A binder for this site on the Initiator Rep protein domain-containing protein from Burkholderiaceae must cover exposed hydrophobic side chains while accommodating the charged and polar groups among them, across strands, helices and loops. All structures and binding outcomes here are computed from modelled interfaces, not measured.

Target sequence: MLRMPPMPLRTIGTTTIARKEKVSTTAWAILKQDLRMTDCEAKVLTAVLTGNPVALQGHEALIPLSDLVPYRQPALTGLGEQKRNVSVKRDIQLLFEVLMKNWIIALPDGTVQGFHFVSEYALMADSQFLRFRLNRFVLVLLEQIRSSRELRDLF

Starting antibody Fv: VH: EVQLQQSGPELVKPGASVKMSCKASGYTSKYDSMHWVKQKPGQGLEWIGFILLLEAYVKYNEKFKGKATLTSDKSSSTAYMELSSLTSKDSAVYYCARRNVANSALKYWGQGTTLTVSS VL: DVLMTQTPLSLPVSLGDQASISCRSSQSLVNWDGQIFLEWYLQKPGQSPKLLIYKASNRASGVPDRFSGSGSGTDFTLKISRVEAEDLGVYYCFQSLQPPYTFGGGTKLEIK

Co-folded model of the target and the binder:
């Protein structure tokens, strides 16, 4: 069951995130722990969040698939090529499963909030680039974690 | 149809930096990448890196990390490459080449910028 | 890094001859979706490189049909069915599958 994300705080959610061009390392570490991300999920989503600052400003971005799908061993033709291509196809499918995953978090007021890290993604026609846009809720959530830690008002 | 116009030749001293430009005109796509290629006199072609023109993401050949810095300016449709800490080994012709993400080919090339680093 | 090896390094021909240039990669250039990321470029003396062939076998717009590309995996060939004076220059293969993207060493097509 999906719910609309809460309206982001107007001052914190848009202006602060867009101006910083980087994700707070501490806020990201806390969110990864709160969401109980696997190492694989964390690796992919870290690359998506840190790959390009325009994505943090809410703009569409491109990232090479080679940044998201690790280089596999060199392959020759025939069976070696087939094995590599099967392994890369599996890694691409896992990438999409991570991008499509519905994350669920309990908010302090008892609300159960579902969200995805990206609001849209596309594999470009050359199959070498991923085009994506980050979900605004993720950006607001990261800023709320950063602000709460800084002010200690969540304790 | 895209035309790429590169900045003029440069003659510089060792240790200096240079910033060369590549301006695109004609019909372009925001999903294009701009690539830079080095060619020493009488030698082959060497890929330096690319910049994604939508968002300024840059991928470098490891050999050129720290030597080359790729940037772009959407408002002027211009890509830039800065080369730092120049030595005579950096003397070459540098090409920009534009690639549409969908076509995966360097169809449009600039005329080249000749860099001479004289001692 | 993907190593691209071209042979021959120099190819002397007479006008009207067929020419054949080989390019071998140290790993397959066939992508997981079957697309082939190999291109051929011609650089005439004093000029910028010009795209001839993309995805191993597709001629770029304006390239004469005497140029043909073939191959898959790690072995690729550019053929010129009847060499003309305007075909002289250095031919480069190029892989754009795995960064760093890499050129072959070049093949100089020249008149005997």
């Amino acid at each position: 069951m999906l719910r609309m994300p809460p309206m982001p705080l107007r001052t914190i959610g848009t202006t602060t995130i867009a101006r910083k061009e980087k994700v707070s390392t501490t806020a990201w570490a806390i969110l990864k722990q709160d969401l109980r991300m696997t190492d694989c999920e964390a690796k992919v989503l870290t690359a998506v969040l840190t790959g390009n600052p325009v994505a943090l400003q809410g703009h569409e971005a491109l990232i090479p698939l080679s940044d998201l799908v690790p280089y596999r061993q060199p392959a020759l033709t025939g069976l070696g090529e087939q094995k590599r291509n099967v392994s890369v196809k599996r890694d691409i499918q896992l990438l999409f499963e991570v991008l499509m995953k519905n994350w669920i978090i309990a908010l302090p007021d008892g609300t159960v909030q579902g969200f995805h890290f990206v609001s849209e993604y596309a594999l470009m026609a050359d199959s070498q680039f991923l085009r994506f846009r980050l979900n605004r809720f993720v950006l607001v959530l990261l800023e709320q974690i950063r602000s709460s830690r800084e002010l200690r008002d969540l304790f | 149809e895209v035309q790429l116009q590169q900045s003029g030749p440069e003659l510089v001293k060792p240790g200096a930096s240079v910033k060369m430009s590549c301006k695109a005109s004609g019909y372009t796509s925001k999903y294009d990448s701009m690539h830079w290629v080095k060619q020493k006199p009488g030698q082959g072609l060497e890929w330096i890196g690319f910049i994604l023109l939508l968002e300024a993401y840059v991928k470098y050949n490891e050999k050129f990390k720290g030597k080359a810095t790729l940037t772009s300016d959407k408002s002027s449709s211009t890509a830039y490459m800065e080369l730092s800490s120049l030595t005579s080994k950096d003397s070459a012709v540098y090409y920009c080449a534009r690639r549409n993400v969908a076509n995966s080919a360097l169809k449009y090339w600039g005329q080249g910028t000749t860099l001479t680093v004289s001692s | 890094d993907v190593l691209m090896t071209q042979t021959p390094l120099s190819l002397p021909v007479s006008l009207g001859d067929q020419a054949s240039i080989s390019c071998r990669s140290s790993q397959s250039l066939v992508n997981w979706d079957g697309q082939i990321f190999l291109e051929w470029y011609l650089q005439k003396p004093g000029q910028s490189p010009k795209l001839l062939i993309y995805k191993a076998s597709n001629r770029a717009s304006g390239v004469p049909d005497r140029f043909s590309g073939s191959g898959s995996g790690t072995d690729f060939t550019l053929k010129i069915s009847r060499v003309e004076a305007e075909d002289l220059g250095v031919y480069y293969c190029f892989q754009s599958l795995q960064p760093p993207y890499t050129f072959g060493g070049g093949t100089k097509l020249e008149i005997k």

Binder residues are marked HC (heavy chain) or LC (light chain), and unmarked residues belong to the target. Numbering is sequential along each chain. Each mutant derives from, and is compared with, the best design so far, called the parent.

Consider HC A102T, which is predicted to help binding. Neither alanine nor the larger, hydroxyl-bearing threonine makes a persistent target contact at this CDR-H3 position, and HC Glu55 loses its packing against Asn52. The contacts do not explain the gain. This mutant becomes the parent.

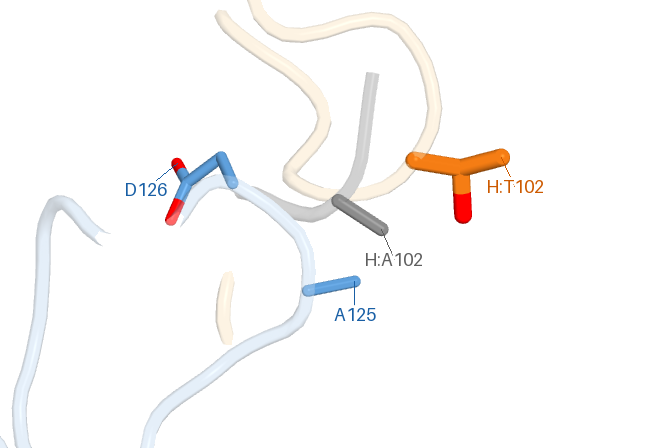
HC A102T is shown with Ala125 and Asp126, with the old side chain gray, the new one orange and target residues blue. Throughout, dashed lines are the polar contacts of just the one model drawn; the text counts only contacts that most of the models share.

If HC E55Q/LC S28N is introduced, the parent is expected to be matched as a binder. In CDR-H2, glutamine preserves glutamate's packing against Val54, Ala61 and Leu62 and its hydrogen bond to the Leu62 backbone, suggesting that the charge is dispensable. In CDR-L1, asparagine rests against Arg84 but gives up serine's hydrogen bonds with Ala75, Glu81 and Arg84. The parent is retained.

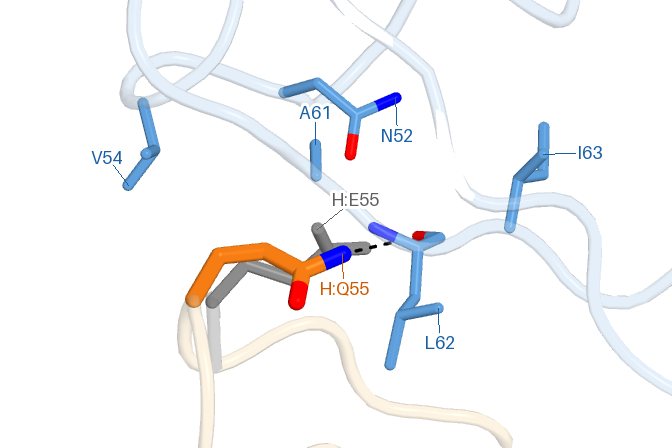
HC E55Q is shown with Asn52, Val54, Ala61 and Leu62.

With HC K59R/LC S28H/LC L97G in place, predicted binding falls sharply. In the parent, HC Lys59 pairs with Asp67, LC Ser28 bonds to Glu81, and LC Leu97 in CDR-L3 grazes Tyr71 and Gln128. The mutant cannot be placed reliably on the target, leaving the cause unresolved, and is discarded.

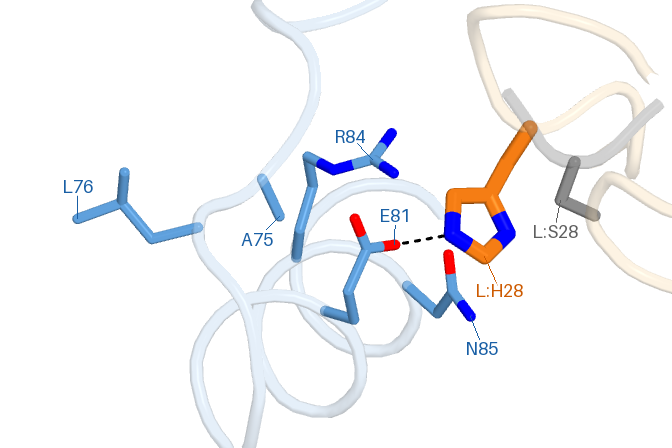
LC S28H is shown with Ala75, Leu76, Glu81 and Arg84.

Here HC Y57F/K59M is examined, and modelled binding is diminished. Phenylalanine keeps tyrosine's contact with Pro64 but lacks the hydroxyl that bonds to Asp67, while neutral methionine forfeits lysine's salt bridge to the same carboxylate. Depriving Asp67 of these CDR-H2 partners plausibly accounts for the loss. Neither substitution is kept.

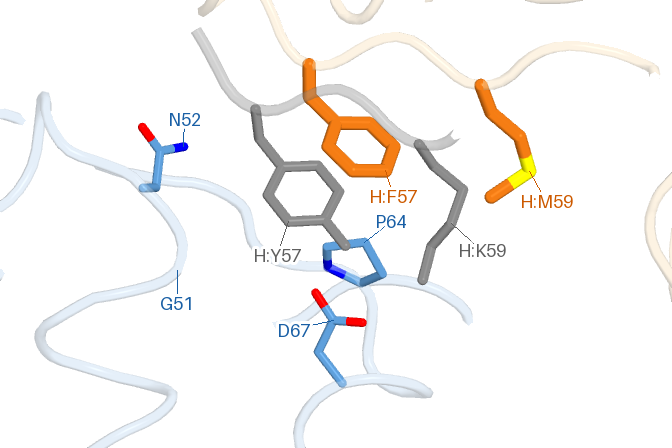
HC Y57F/K59M is shown with Pro64 and Asp67.

Computed binding strength for HC Y31F/HC R99E/LC F37V is far lower than for the parent, which stands. HC Tyr31 in CDR-H1 normally bonds to Glu60 and lies against Leu62, Met124 and Arg131. HC Arg99 skims Asp126 and Gln128, and LC Phe37 meets Gln128. No dependable complex emerges, so the missing hydroxyl, an acid near Asp126 and reduced packing at Gln128 all remain possible causes.

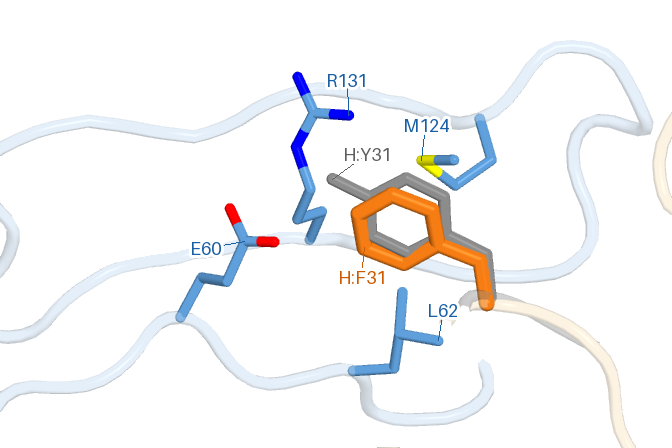
HC Y31F, overlaid on the parent's pose, is shown with Glu60, Leu62, Met124 and Arg131.

HC K30Y/HC E55I/LC S28I is predicted to disfavor complex formation strongly. It removes the lysine that pairs with Glu60 and the polar side chains that bond to the Leu62 backbone and Glu81. Isoleucine cannot supply such side-chain bonds, although the mutant's geometry is too uncertain to assign new contacts. It is set aside.

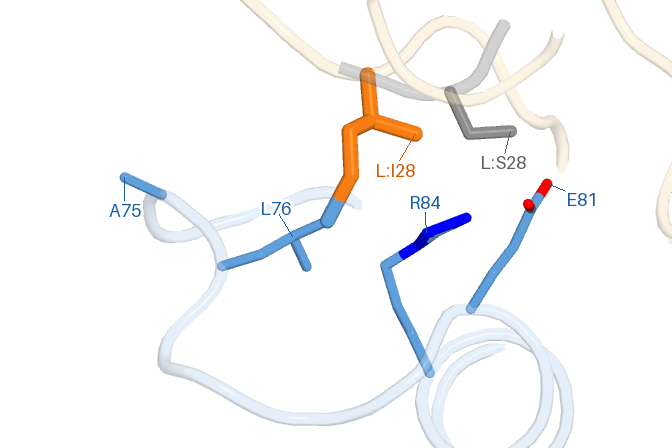
LC S28I is shown with Ala75, Leu76, Glu81 and Arg84.

Consider HC L52R, which is predicted to hurt binding severely. The CDR-H2 leucine sits against Leu62 and Phe129, whereas the arginine mutant has no well-defined binding mode. Burying a long, charged side chain on this nonpolar strand surface is probably costly, and leucine stays.

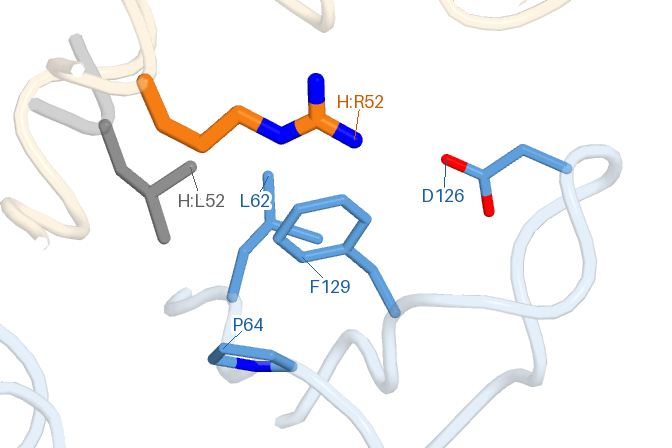
HC L52R is shown with Leu62, Pro64, Asp126 and Phe129.

If HC Y31I is introduced, the parent is expected to remain by far the better binder. Tyrosine offers a flat ring to Leu62, Met124 and Arg131 and a hydroxyl to Glu60. The mutant's contacts cannot be established, but short, branched isoleucine presumably cannot reproduce that combination. Tyrosine is retained.

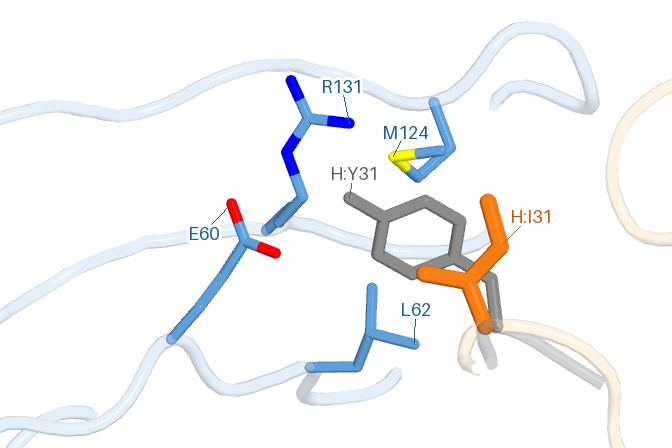
HC Y31I is shown with Glu60, Leu62, Met124 and Arg131.

With HC L54M/R99F in place, modelled binding falls steeply. HC Leu54 covers Glu60, Ala61 and Leu62 in the parent, while HC Arg99 only brushes Asp126 and Gln128. Altered packing or the loss of positive charge near Asp126 could be responsible, but the mutant yields no trustworthy structure and is dropped.

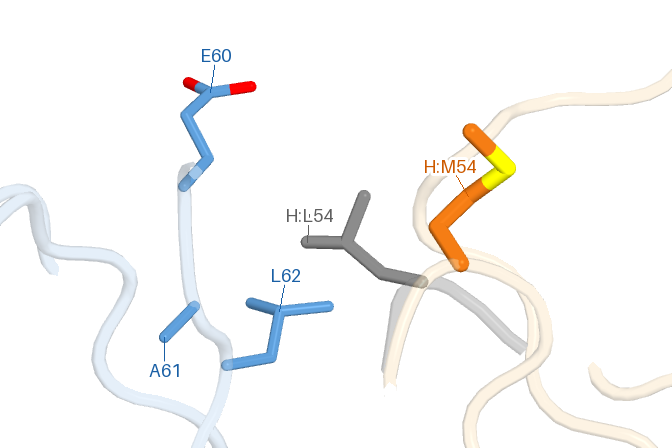
HC L54M is shown with Glu60, Ala61 and Leu62.

Here HC L54K/LC W32E is examined, and predicted binding is greatly diminished. LC Trp32 in CDR-L1 ordinarily fills a largely helical patch including Leu65, Val88, Lys89, Ile92 and Leu123, and HC Leu54 lies over Ala61 and Leu62. Charged replacements probably suit these mostly nonpolar surfaces poorly, though their contacts are undetermined and their effects inseparable. The parent stands.

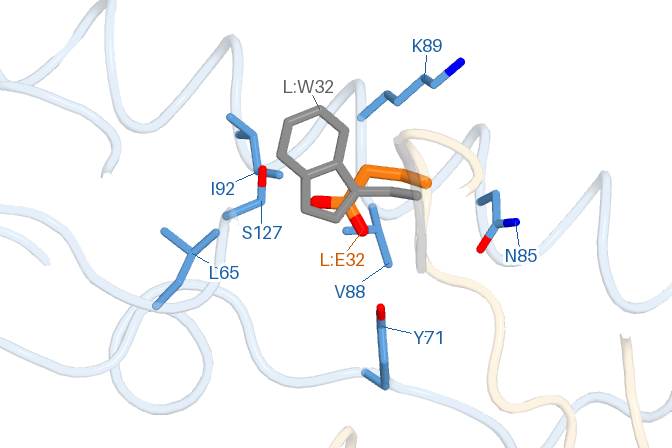
LC W32E, overlaid on the parent's pose, is shown with Leu65, Val88, Lys89 and Ile92.

Binding strength for HC E55I/Y57K is computed to be lower than for the parent. Isoleucine still touches Val54 and Leu62 but loses the backbone hydrogen bond. Lysine forms a salt bridge with Asp67 in place of tyrosine's hydrogen bond and Pro64 packing, and HC Leu52 loses contact with Leu62. The new ion pair apparently fails to compensate, and the mutant is discarded.

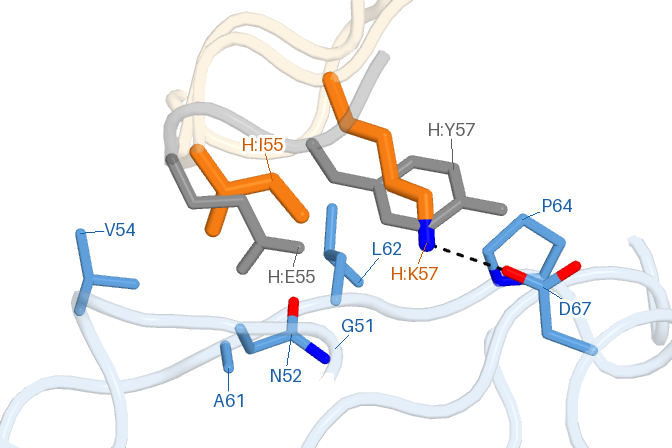
HC E55I/Y57K is shown with Val54, Leu62, Pro64 and Asp67.

HC E55G/Y57R is predicted to leave complex formation essentially unaffected. Arginine pairs with Asp67, lies along Ile63 and Pro64, and bonds to the backbone of Ala47 and Thr50. Glycine surrenders most of glutamate's contacts, and HC Tyr31 disengages from Glu60. Gains and losses may cancel, and the parent is unchanged.

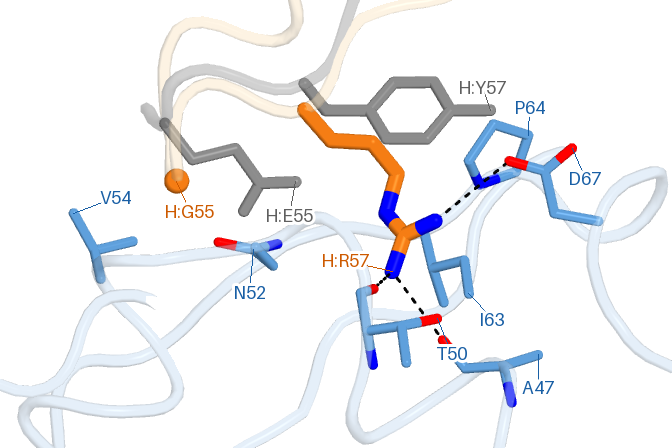
HC E55G/Y57R is shown with Ala47, Thr50, Ile63, Pro64 and Asp67.

Consider HC Y31N/LC S28R/LC F37D, which is expected to hurt binding greatly. It removes the aromatic rings that meet Leu62, Met124 and Gln128, and replaces the small serine beside Glu81 and Arg84 with a bulky cation. No reliable arrangement is found, although HC Y31I suggests that losing the tyrosine could suffice. The mutant is not kept.

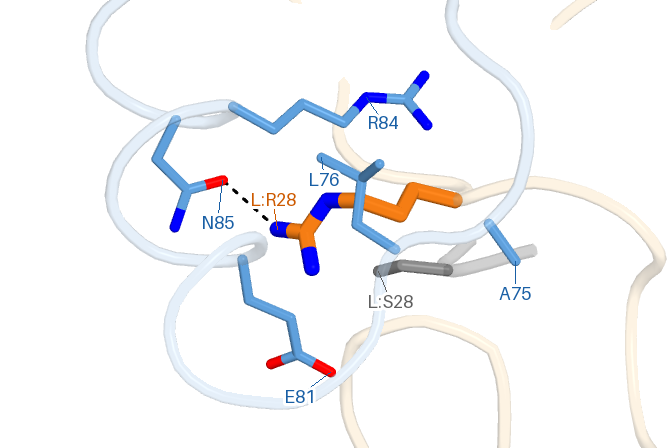
LC S28R is shown with Leu76, Glu81, Arg84 and Asn85.

If HC E55N/Y57R/V101T is introduced, the parent is predicted to be outperformed. Arginine again replaces tyrosine's hydrogen bond to Asp67 with a salt bridge and reaches the Thr50 backbone. Unlike glycine, asparagine preserves the bond to the Leu62 backbone, and it adds one to Asn52. Threonine keeps valine's Met124 contact and gains a main-chain hydrogen bond with Asp126. The benefit may come from extending the polar network while keeping the Leu62 bond, but no substitution is isolated. This mutant becomes the parent.

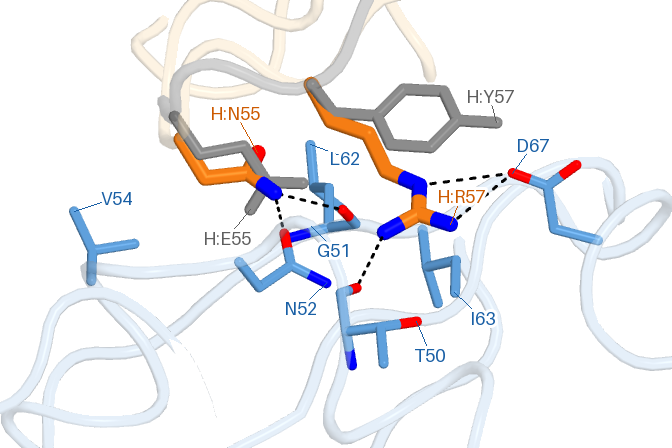
HC E55N/Y57R is shown with Thr50, Asn52, Leu62 and Asp67.

With LC S96E/P99L in place, modelled binding rises. In CDR-L3, glutamate just reaches Gln128 where serine has no lasting contact, and leucine, like proline, only grazes Ser66. Elsewhere, HC Lys59 gains packing against Pro64 and LC Gln35 bonds to Ser127. The direct contacts explain little, so the effect may be indirect. Both substitutions are carried forward.

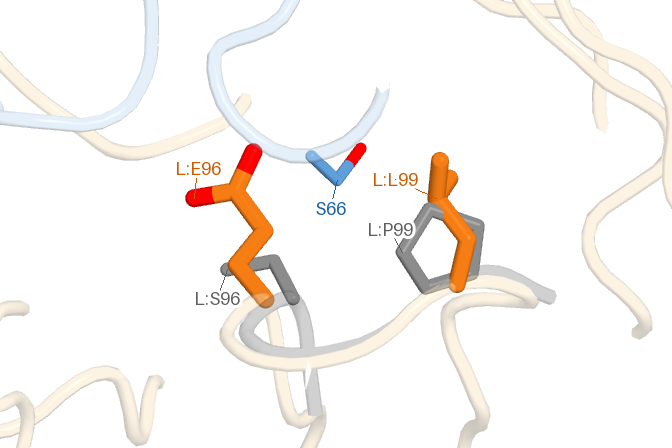
LC S96E/P99L is shown with Ser66.

Here HC R57W is examined, and computed binding is diminished. In this parent, arginine pairs with Asp67, contacts Ile63, and bonds to Asn52 and the Gly51 backbone. Tryptophan makes only glancing contact with Asn52 and Asp67. A flexible, charged hydrogen-bond donor seems to suit this region better than aromatic bulk, and arginine stays.

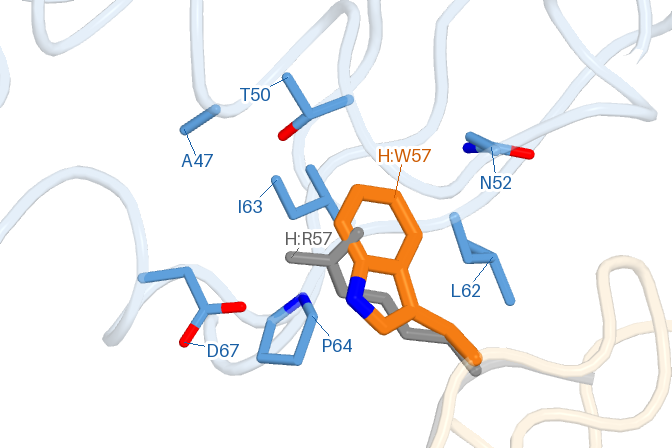
HC R57W is shown with Asn52, Ile63, Pro64 and Asp67.

Predicted binding strength for HC L52V/N55Y/T102I is far lower than for the parent. The shorter valine keeps Leu62 but loses Pro64 and Phe129. Tyrosine bonds to Glu60 instead of the Leu62 backbone, and isoleucine loses the Ala125 contact that threonine makes in this parent. HC Leu54 also separates from Ala61 and Leu62. Disrupted packing over the strands is a plausible cause, and the mutant is discarded.

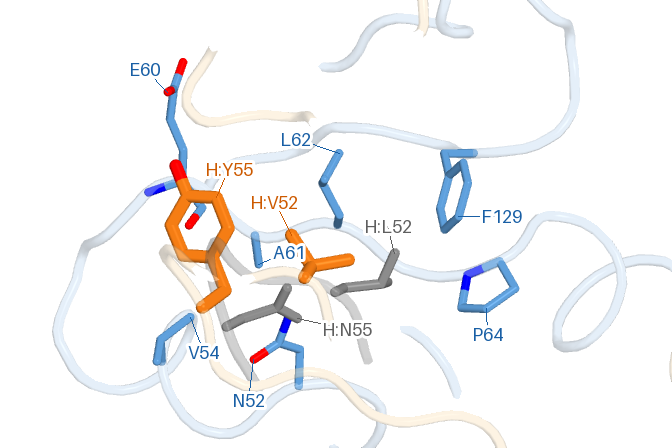
HC L52V/N55Y is shown with Glu60, Leu62, Pro64 and Phe129.

The best design overall carries HC E55N/Y57R/V101T/A102T and LC S96E/P99L. It is predicted to bind far better than the starting Fv, although its modelled interface is only moderately certain.

Final sequence: VH: EVQLQQSGPELVKPGASVKMSCKASGYTSKYDSMHWVKQKPGQGLEWIGFILLLNARVKYNEKFKGKATLTSDKSSSTAYMELSSLTSKDSAVYYCARRNTTNSALKYWGQGTTLTVSS VL: DVLMTQTPLSLPVSLGDQASISCRSSQSLVNWDGQIFLEWYLQKPGQSPKLLIYKASNRASGVPDRFSGSGSGTDFTLKISRVEAEDLGVYYCFQELQLPYTFGGGTKLEIK

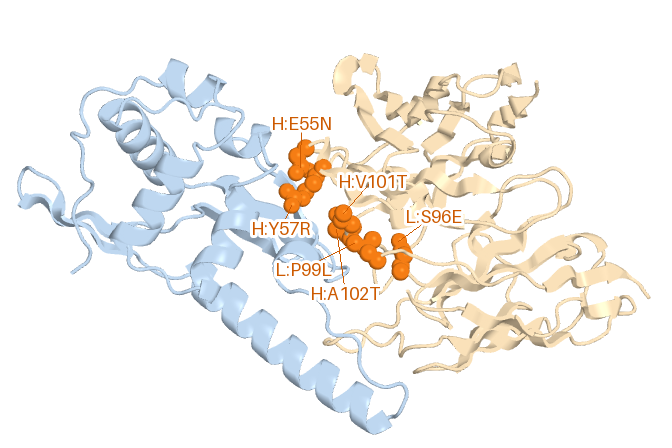
The final complex is shown with the target pale blue, the binder pale orange and side chains that differ from the start as orange spheres.

The predictions favor a binder that covers the strand surface around Leu62 and Phe129 with well-fitted nonpolar groups and satisfies the polar residues around it. Single substitutions support tyrosine at HC 31, leucine at HC 52, arginine at HC 57 and, for unclear reasons, threonine at HC 102.

Combined mutants and contacts more tentatively favor leucine at HC 54, tryptophan at LC 32 against the helical patch, and phenylalanine at LC 37 against Gln128. They also point to cations at HC 30, HC 59 and HC 99, facing Glu60, Asp67 and Asp126 respectively, a polar side chain at HC 55 that bonds to the Leu62 backbone, and a small polar residue at LC 28. HC Thr101, LC Glu96 and LC Leu99 are supported only as parts of their combinations. The models disfavor placing charge on the hydrophobic patches, shrinking the aromatic and leucine anchors, and leaving Asp67 without polar partners.